# Mutations at an antibody interface with a GIY-YIG domain protein

The antibody Fv covered a helical face of its target, a GIY-YIG domain-containing protein from the Patescibacteria group, together with an adjoining strand and nearby loops. All structures and binding outcomes here were computed, not measured, with outcomes taken from a model's score for the interface.

Target sequence: MEGCVYILNTANGNKYIGSTINIERRYNEHAAGKVFSTKNKLPVTLIAFRKFSDVREAAMWEKKYKRSHGQLERDLKKGILVLTPQSKLRPDALPAGQSPLGGARP

Starting antibody: VH: QVQLQQPGAELVKPGASVKLSCKASGYIFELSKIHWVKQRPGRGLEWIGRILVLFDSLKYNEKFKSKATLTVDKPSSTAYMQLSSLTSEDSAVYYCARSPMEPYTGIDYWGQGTTLTVSS VL: QAVVTQESALTTSPGETVTLTCRSSTGAVTEDHNANWVQEKPDHLFTGLIGGTSNRFPGVPARFSGSLIGDKAALTITGAQTEDEAIYFCALEYDYVNVFGGGTKLTVL

Co-folded model of the target and the binder:
């Protein structure tokens, strides 16, 4: 049975990570305020998703991404997840020369 | 200016297949559903099916499930409907129409329709 | 196998208020049916008017409004105009499948 991991941005700016056997139905439930964990954080924006041929693997990767935002960020950069058009609407850039973390990183 | 551009006419032989096109512009194609609708004179509108473009998620009217195949080409913002095993009953005007991806929205923009004639 | 039923024809006059209805064979129409109203003018010109029962699309004149009245979806034209002469279709959604009504021919004399 196929599955999907998906990433939402919630109204408070946090990410929500979930998995499902039907991404369209699950997205509609979130968007319509029918999911308890996100109904008070509307609107939600779908940022990315990743399809799997096995829903058990989707559930495993949901847990991995919840435990490691670093793993999620790497997989996003590698193109392992499909980025949605909404994920590309706010590319924030810092002024020349610095990042918030002191600029020592790559 | 949302637009859905369809060819005006198609002429095909019975038993053949045809692939009707619908070129979208003026909005983000992936963030929409593309619906297909059949109209015959005096028979109103029949909803054939739709594809939610972002997910390649399909829904069909059961009447058309063995007749129609819906696909998209995301780079060209073009939706397609292939009709197979054509008969005179398939002669009609076929519209594409869009709705936003969000639930409980609606079918807001329509193409001008393609007149399909299946001639013996 | 849902059937969506509309009045076949209605006549009104400029300035009058007219209400078109949309009935489901399955029971009362609710918000979950995502009632849609679409206008067809004589050159096969289809224009969406309303989705989600009551949400008017951008550019649609304010005289068009959508609602639930009793067990039906309704399209109300407040102060009908001669250019409103058209065929009006409703569609109701059942588990992501849309069903169109037969359409109402509105004549504005």
């Amino acid at each position: 049975m196929e599955g999907c991991v998906y990433i939402l941005n919630t109204a408070n700016g946090n990410k929500y990570i979930g998995s499902t056997i039907n991404i369209e139905r699950r997205y509609n439930e979130h968007a319509a305020g029918k999911v308890f964990s996100t109904k008070n954080k509307l609107p939600v924006t779908l940022i990315a998703f990743r399809k799997f041929s096995d829903v058990r693997e989707a559930a495993m990767w949901e847990k991995k991404y919840k435990r490691s935002h670093g793993q999620l960020e790497r997989d996003l950069k590698k193109g392992i997840l499909v980025l949605t058009p909404q994920s590309k609407l706010r590319p924030d850039a810092l002024p020349a020369g610095q990042s918030p973390l002191g600029g020592a990183r790559p | 200016q949302v637009q859905l551009q369809q060819p005006g006419a198609e002429l095909v032989k019975p038993g053949a297949s045809v692939k009707l096109s619908c070129k979208a512009s003026g909005y983000i194609f992936e963030l929409s559903k593309i619906h297909w609708v059949k109209q015959r004179p005096g028979r109103g509108l029949e909803w054939i099916g739709r594809i939610l473009v972002l997910f390649d998620s399909l829904k069909y009217n059961e009447k058309f499930k063995s007749k129609a195949t819906l696909t998209v080409d995301k780079p060209s913002s073009t939706a397609y409907m292939q009709l197979s095993s054509l008969t005179s009953e398939d002669s009609a005007v076929y519209y594409c129409a869009r709705s936003p991806m969000e639930p409980y929205t609606g079918i807001d923009y329509w193409g001008q329709g393609t007149t399909l004639t299946v001639s013996s | 196998q849902a059937v969506v039923t509309q009045e076949s024809a209605l006549t009104t006059s400029p300035g009058e208020t007219v209400t078109l209805t949309c009935r489901s064979s399955t029971g009362a129409v609710t918000e979950d049916h995502n009632a849609n109203w679409v206008q067809e003018k004589p050159d096969h010109l289809f224009t969406g008017l309303i989705g989600g029962t009551s949400n008017r699309f951008p550019g649609v004149p304010a005289r068009f409004s959508g609602s639930l009245i009793g067990d039906k979806a309704a399209l109300t034209i407040t102060g009908a105009q001669t250019e409103d002469e058209a065929i009006y279709f409703c569609a109701l959604e059942y588990d992501y499948v849309n069903v169109f009504g037969g359409g109402t021919k509105l004549t504005v004399l």

Residues were numbered sequentially along each chain, not by an antibody scheme. The target helix presented the charged residues E24 and R25, followed by Y27, N28 and A31, with K34 in the loop beyond. Target I23, L46 and F49 formed a hydrophobic patch, bordered by T84, P85 and Q86. Each mutant was built on and compared with the reference, the best design up to that point.

## CDR-H2, CDR-H3 and CDR-L3 at the target helix

Heavy-chain P103L was paired with light-chain Y96D. The proline had rested against target N28 and A31, and the tyrosine had hydrogen-bonded to N28. The mutant was far inferior to the starting antibody by the score. No reliable binding pose emerged, so the loss could not be assigned to either mutation, although both altered the surroundings of target N28.

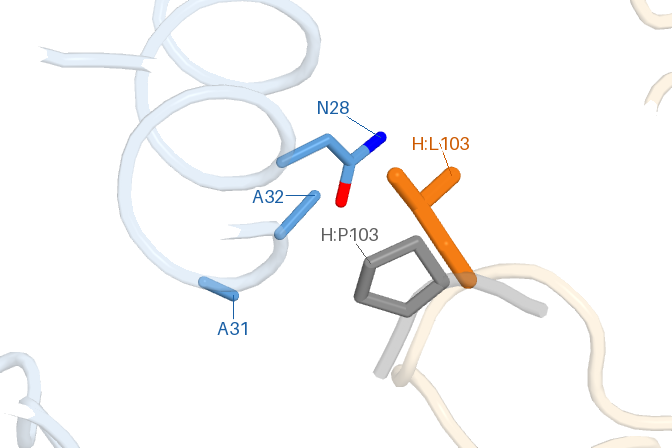
Heavy-chain P103L beside target N28, A31 and A32, with the old side chain in gray, the new one in orange and target residues in blue. In every panel, a dashed line is a polar contact in that particular model; the discussion ignores those that don't recur across predictions.

Heavy-chain F55E and light-chain Y96L replaced two aromatic residues. F55 had lain against target I23, E24, L46 and F49 and made a backbone hydrogen bond to K51, while Y96 had bonded to target N28. By the score, this pair was far inferior, and the model could not place it with confidence. A carboxylate would probably be unwelcome on a hydrophobic patch beside target E24, though its effect was not isolated.

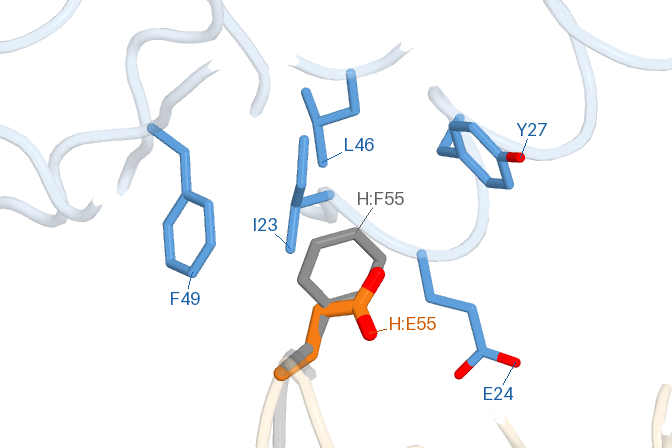
Heavy-chain F55E, laid onto the reference pose, with target I23, E24, Y27, L46 and F49.

Heavy-chain S57A and light-chain Y96S changed residues that had hydrogen-bonded to target E24 and N28, respectively. The result was far inferior by the score. Alanine only grazed E24, the new serine made no stable contact, and in the shifted pose heavy-chain F55 lost its bond to target K51. Serine was probably too short to stand in for tyrosine, but either mutation could have contributed.

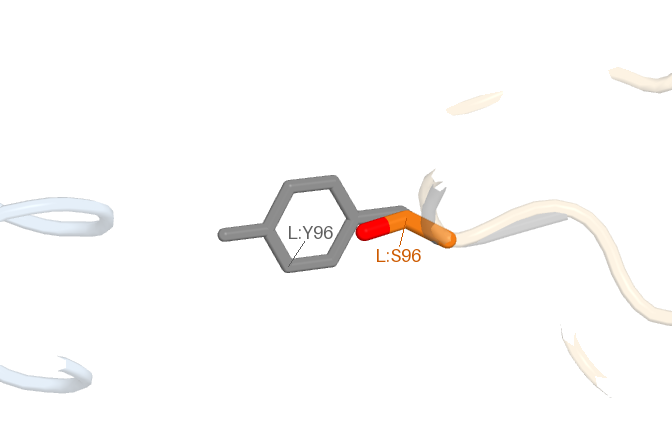
Light-chain Y96S, with the old antibody laid onto the new pose and no target residue near enough to draw.

Heavy-chain L52H and E102G altered a leucine packed against target E24 and a glutamate that brushed target Y27. This mutant was superior by the score and became the reference. H52 kept the E24 contact, G102 lightly touched Y27 and N28, and a shift in pose brought heavy-chain P103 onto target A32. Histidine may have been a more suitably polar neighbor for E24, or glycine may have let the loop settle closer to the helix.

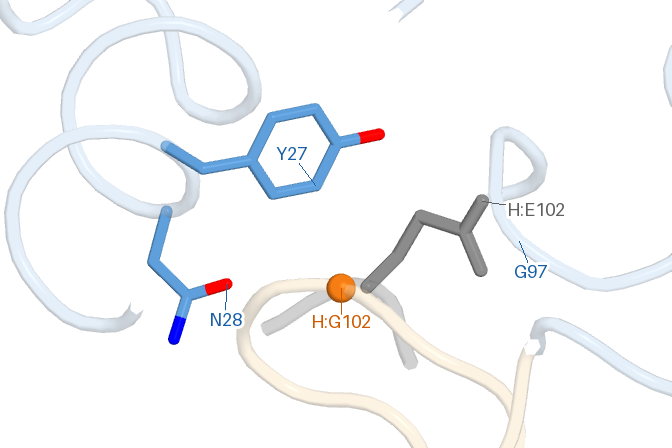
Heavy-chain E102G near target Y27, N28 and G97, with the old antibody laid onto the new pose.

## The flanking loops

Light-chain F57W enlarged a CDR-L2 residue that had no stable contact with the target. It proved inferior by the score. Tryptophan made no lasting contact either, but the pose moved. Heavy-chain K33 gained a salt bridge to target E24, while heavy-chain S57 and Y104 lost their hydrogen bonds and P103 lost its packing against target N28. The cost therefore appeared to be indirect.

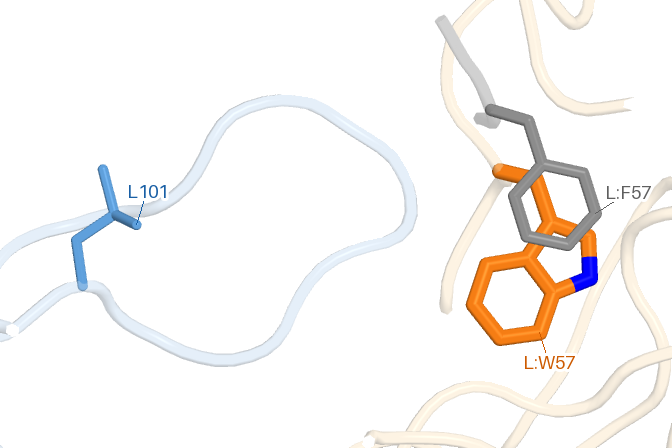
Light-chain F57W near target L101.

Heavy-chain K33G removed a lysine that skimmed target E24, and light-chain D32E lengthened an aspartate salt-bridged to target K34. Together they were far inferior by the score. G33 had no stable contact, and E32 only grazed target R25. The shifted pose gained contacts at target N22 and N28 but lost others, including the heavy-chain Y104 hydrogen bond to K34. Keeping the negative charge was apparently not enough to preserve the bridge in this pair.

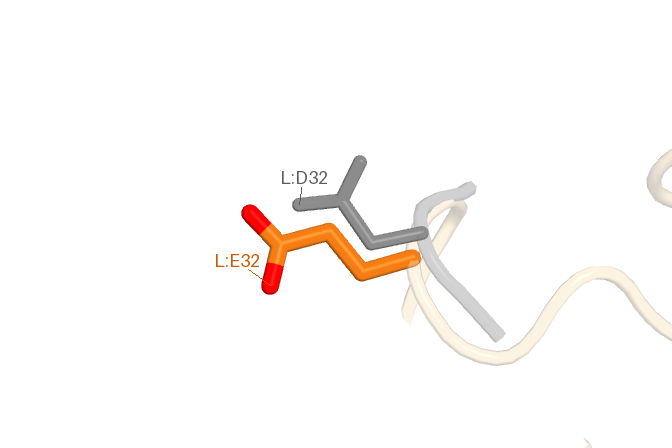
Light-chain D32E, with the old antibody laid onto the new pose and no target residue within drawing range.

## The hydrophobic patch and the CDR-H3 surface

Heavy-chain F55E was combined with heavy-chain M101V, changing the ring on the hydrophobic patch and a methionine lying against target Y27. This mutant was far inferior by the score and yielded no dependable pose. That both F55E mutants behaved this way suggested a need for a nonpolar residue there, although the shorter valine may also have hurt.

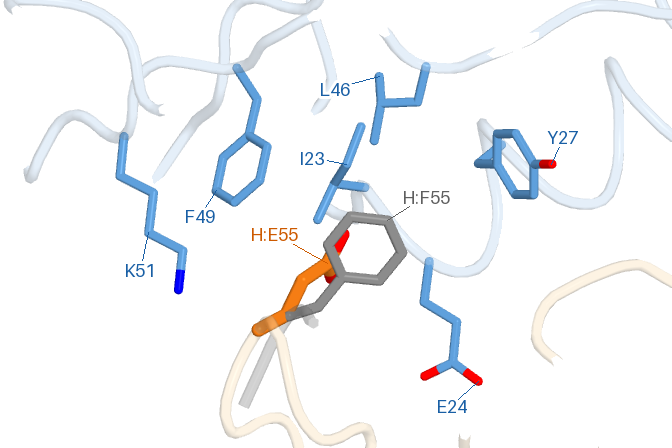
Heavy-chain F55E, laid onto the reference pose, among target I23, E24, Y27, L46, F49 and K51.

Heavy-chain P103L was next paired with light-chain Y96F. In the reference, P103 contacted target N28, A31 and A32, while Y96 lay against E24 and R25 and bonded to N28. The score placed the mutant as far inferior. In a shifted pose, leucine kept N28 and A32 and added a backbone bond to N28, but lost A31. Phenylalanine kept the packing without the hydrogen bond. Loss of either proline's rigidity or tyrosine's hydroxyl could have been responsible.

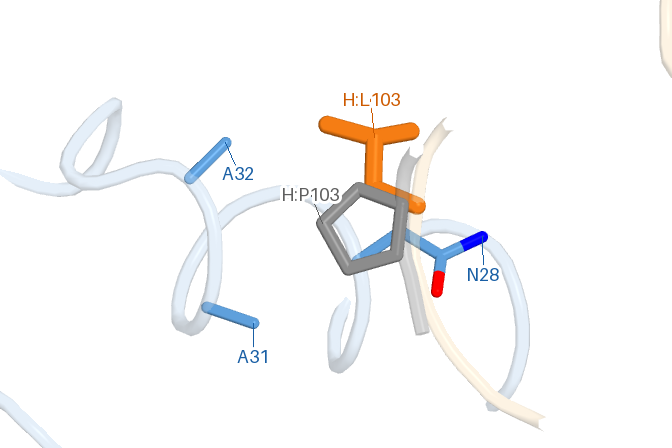
Heavy-chain P103L against target N28, A31 and A32.

Heavy-chain P100Y and G102L added bulk where contact had been light: the proline had brushed target L101 and G102, and the glycine target Y27 and N28. The combination was far inferior by the score, and its placement was uncertain. Two larger side chains may have crowded CDR-H3, or the loop may have depended on glycine's backbone freedom.

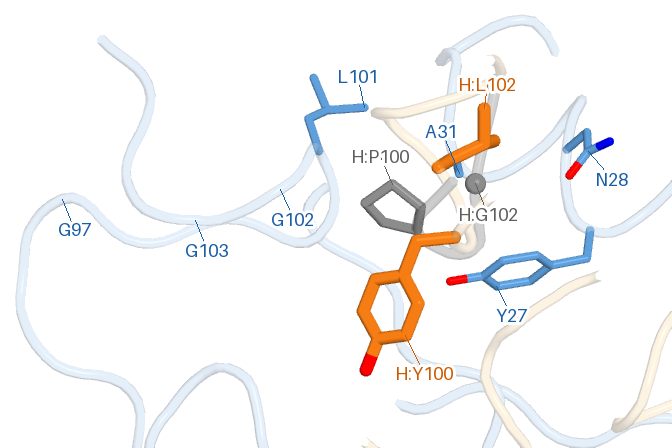
Heavy-chain G102L and P100Y with target Y27, N28, A31, G97 and L101 to G103.

Heavy-chain Y104D replaced the tyrosine that hydrogen-bonded to target K34. By the score, the single mutation was inferior. The pose shifted and aspartate found no stable partner. Although its charge complemented lysine, it probably lacked the reach of tyrosine.

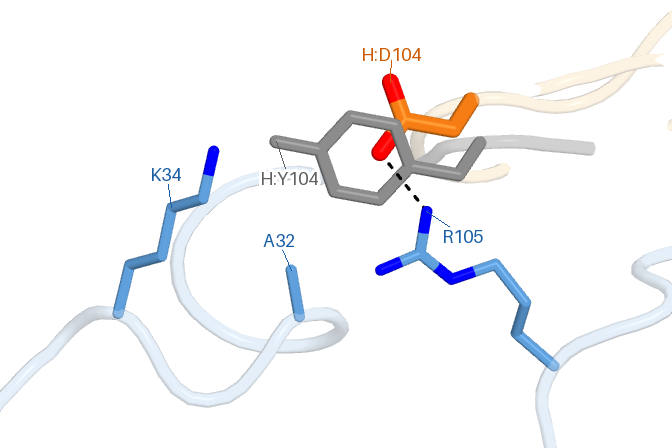
Heavy-chain Y104D with target A32, K34 and R105.

## CDR-H1, CDR-H3 and the edges of the site

Heavy-chain L31F introduced a ring where leucine had rested on target P85 and Q86. The mutant was far inferior by the score. Phenylalanine retained both contacts, and heavy-chain F55 even gained one with target Y27, so the contacts did not explain the decline.

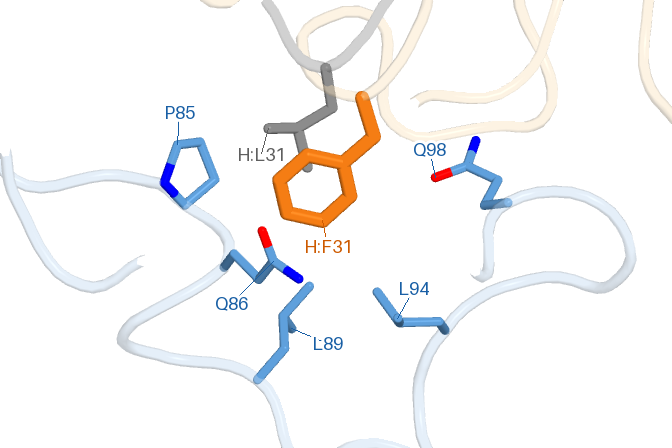
Heavy-chain L31F with target P85, Q86, L89, L94 and Q98.

Heavy-chain G102F and light-chain Y96R changed the glycine near target Y27 and N28 and the tyrosine spanning E24, R25 and N28. Far inferior by the score, the mutant had no trustworthy pose. Bulk at heavy-chain position 102 was again a plausible cause, as was repulsion between the new arginine and target R25.

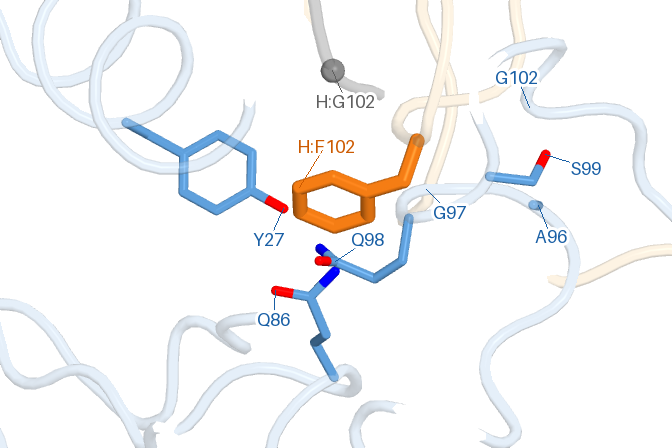
Heavy-chain G102F, laid onto the reference pose, with target Y27, Q86, A96 to S99 and G102.

Heavy-chain D108Q and the light-chain framework mutation G51V affected residues without stable target contacts. They were jointly far inferior by the score. Q108 grazed target G102, and V51 grazed target L101 and A104. The antibody shifted, gaining heavy-chain contacts with target G97 and Q98 but losing the salt bridge from light-chain D95 to target R25. The new peripheral contacts apparently did not make up for that bridge.

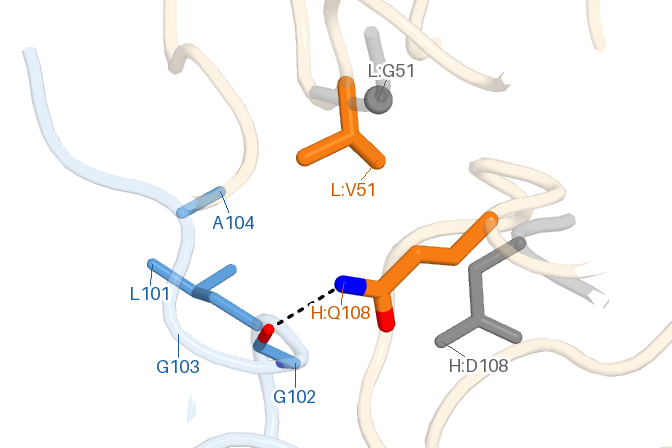
Light-chain G51V and heavy-chain D108Q beside target L101, G102, G103 and A104.

Heavy-chain I28M and L54G altered an isoleucine on target P85 and a leucine against target F49 and T84. The outcome was far inferior by the score, with no well-defined pose. Glycine probably left part of the hydrophobic patch uncovered, though a cost from methionine could not be excluded.

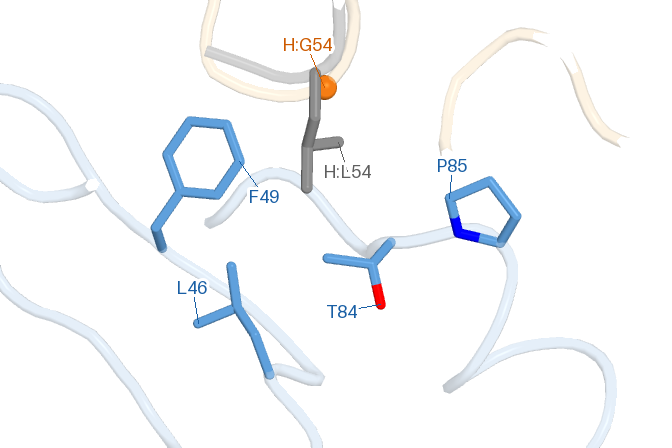
Heavy-chain L54G with target L46, F49, T84 and P85.

Heavy-chain L31F was then joined with light-chain Y96R, replacing the leucine on target P85 and Q86 and the tyrosine on E24, R25 and N28. By the score this mutant was far inferior, and it could not be positioned reliably. Because L31F had been costly alone, the result said little about arginine itself.

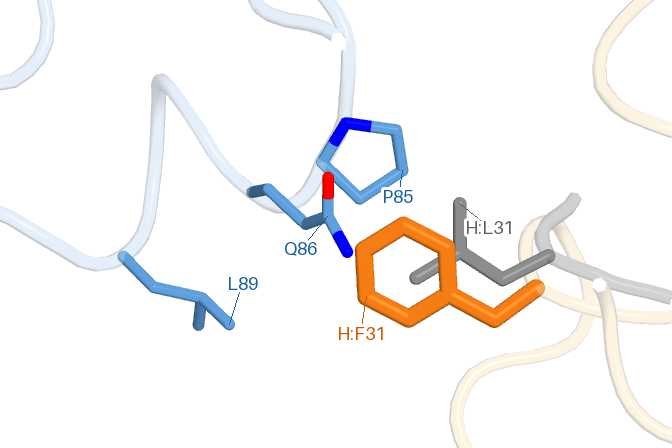
Heavy-chain L31F next to target P85, Q86 and L89.

Heavy-chain P100K replaced the proline that lightly touched target L101 and G102. It was superior by the score and was carried forward with L52H and E102G. The pose shifted, but lysine made no stable target contact, leaving the gain without a direct explanation. A change in the shape or charge of CDR-H3 may have helped.

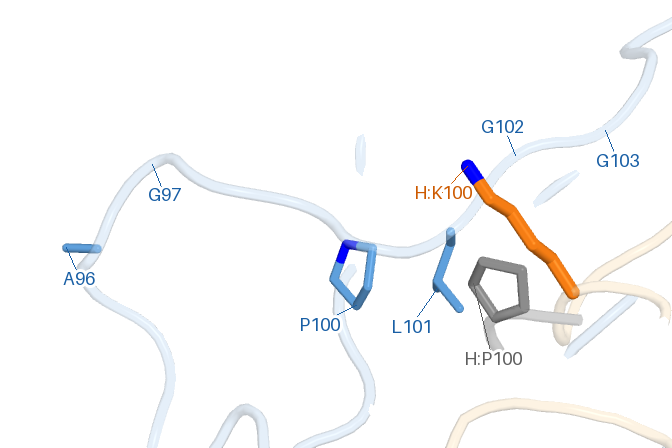
Heavy-chain P100K near target A96, G97 and P100 to G103.

Heavy-chain L31K and S57L changed the leucine on target P85 and Q86 and the serine hydrogen-bonded to target E24. The pair was superior to the new reference by the score, and both mutations were kept. In the shifted pose, K31 lay against target T84, while L57 skimmed I23 and E24. The serine's bond thus seemed dispensable here. A flexible, charged lysine may have suited this partly polar edge better than leucine or phenylalanine, but neither mutation was tested alone.

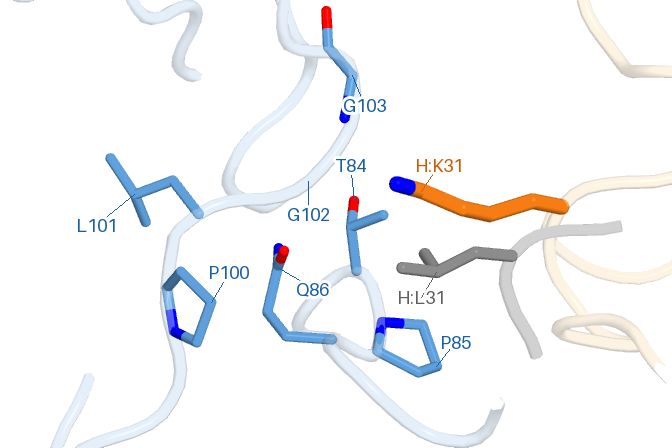
Heavy-chain L31K with target T84, P85, Q86 and P100 to G103.

## The interface as a whole

The best design carried heavy-chain L31K, L52H, S57L, P100K and E102G, with the light chain unchanged. It was far superior to the starting antibody by the score, and its interface was predicted with confidence.

Final antibody: VH: QVQLQQPGAELVKPGASVKLSCKASGYIFEKSKIHWVKQRPGRGLEWIGRIHVLFDLLKYNEKFKSKATLTVDKPSSTAYMQLSSLTSEDSAVYYCARSKMGPYTGIDYWGQGTTLTVSS VL: QAVVTQESALTTSPGETVTLTCRSSTGAVTEDHNANWVQEKPDHLFTGLIGGTSNRFPGVPARFSGSLIGDKAALTITGAQTEDEAIYFCALEYDYVNVFGGGTKLTVL

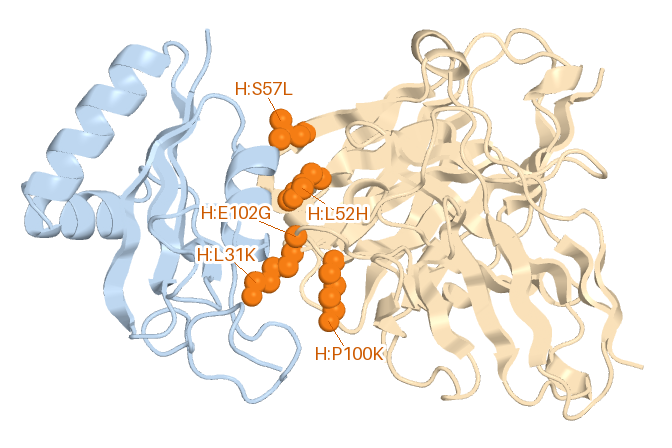
The final complex, with the target in pale blue, the antibody in pale orange and side chains that differ from the start as orange spheres.

The predictions favored nonpolar cover for the target's hydrophobic surfaces: heavy-chain F55 on I23, L46 and F49, heavy-chain L54 on F49 and T84, and heavy-chain I28 on P85. Along the helix, heavy-chain M101 lay on target Y27, and the compact heavy-chain P103 on N28, A31 and A32. The target's charges had complementary partners, with E24 met by heavy-chain R50 and H52, R25 by light-chain D95, and K34 by light-chain D32 and the long, hydrogen-bonding heavy-chain Y104. Light-chain Y96 lay across target E24 and R25. Every mutant that replaced it was far inferior, although each carried a second mutation.

The predicted gains came from positions around these contacts: lysine at heavy-chain 100, and the heavy-chain pairs H52 with G102 and K31 with L57. Single mutations argued against phenylalanine at heavy-chain 31, aspartate at heavy-chain 104 and tryptophan at light-chain 57. Paired mutations argued, less directly, against an acid at heavy-chain 55, glycine at 54, bulky residues at 102 and leucine at 103, and against changes that pulled the light-chain aspartates away from target R25 and K34.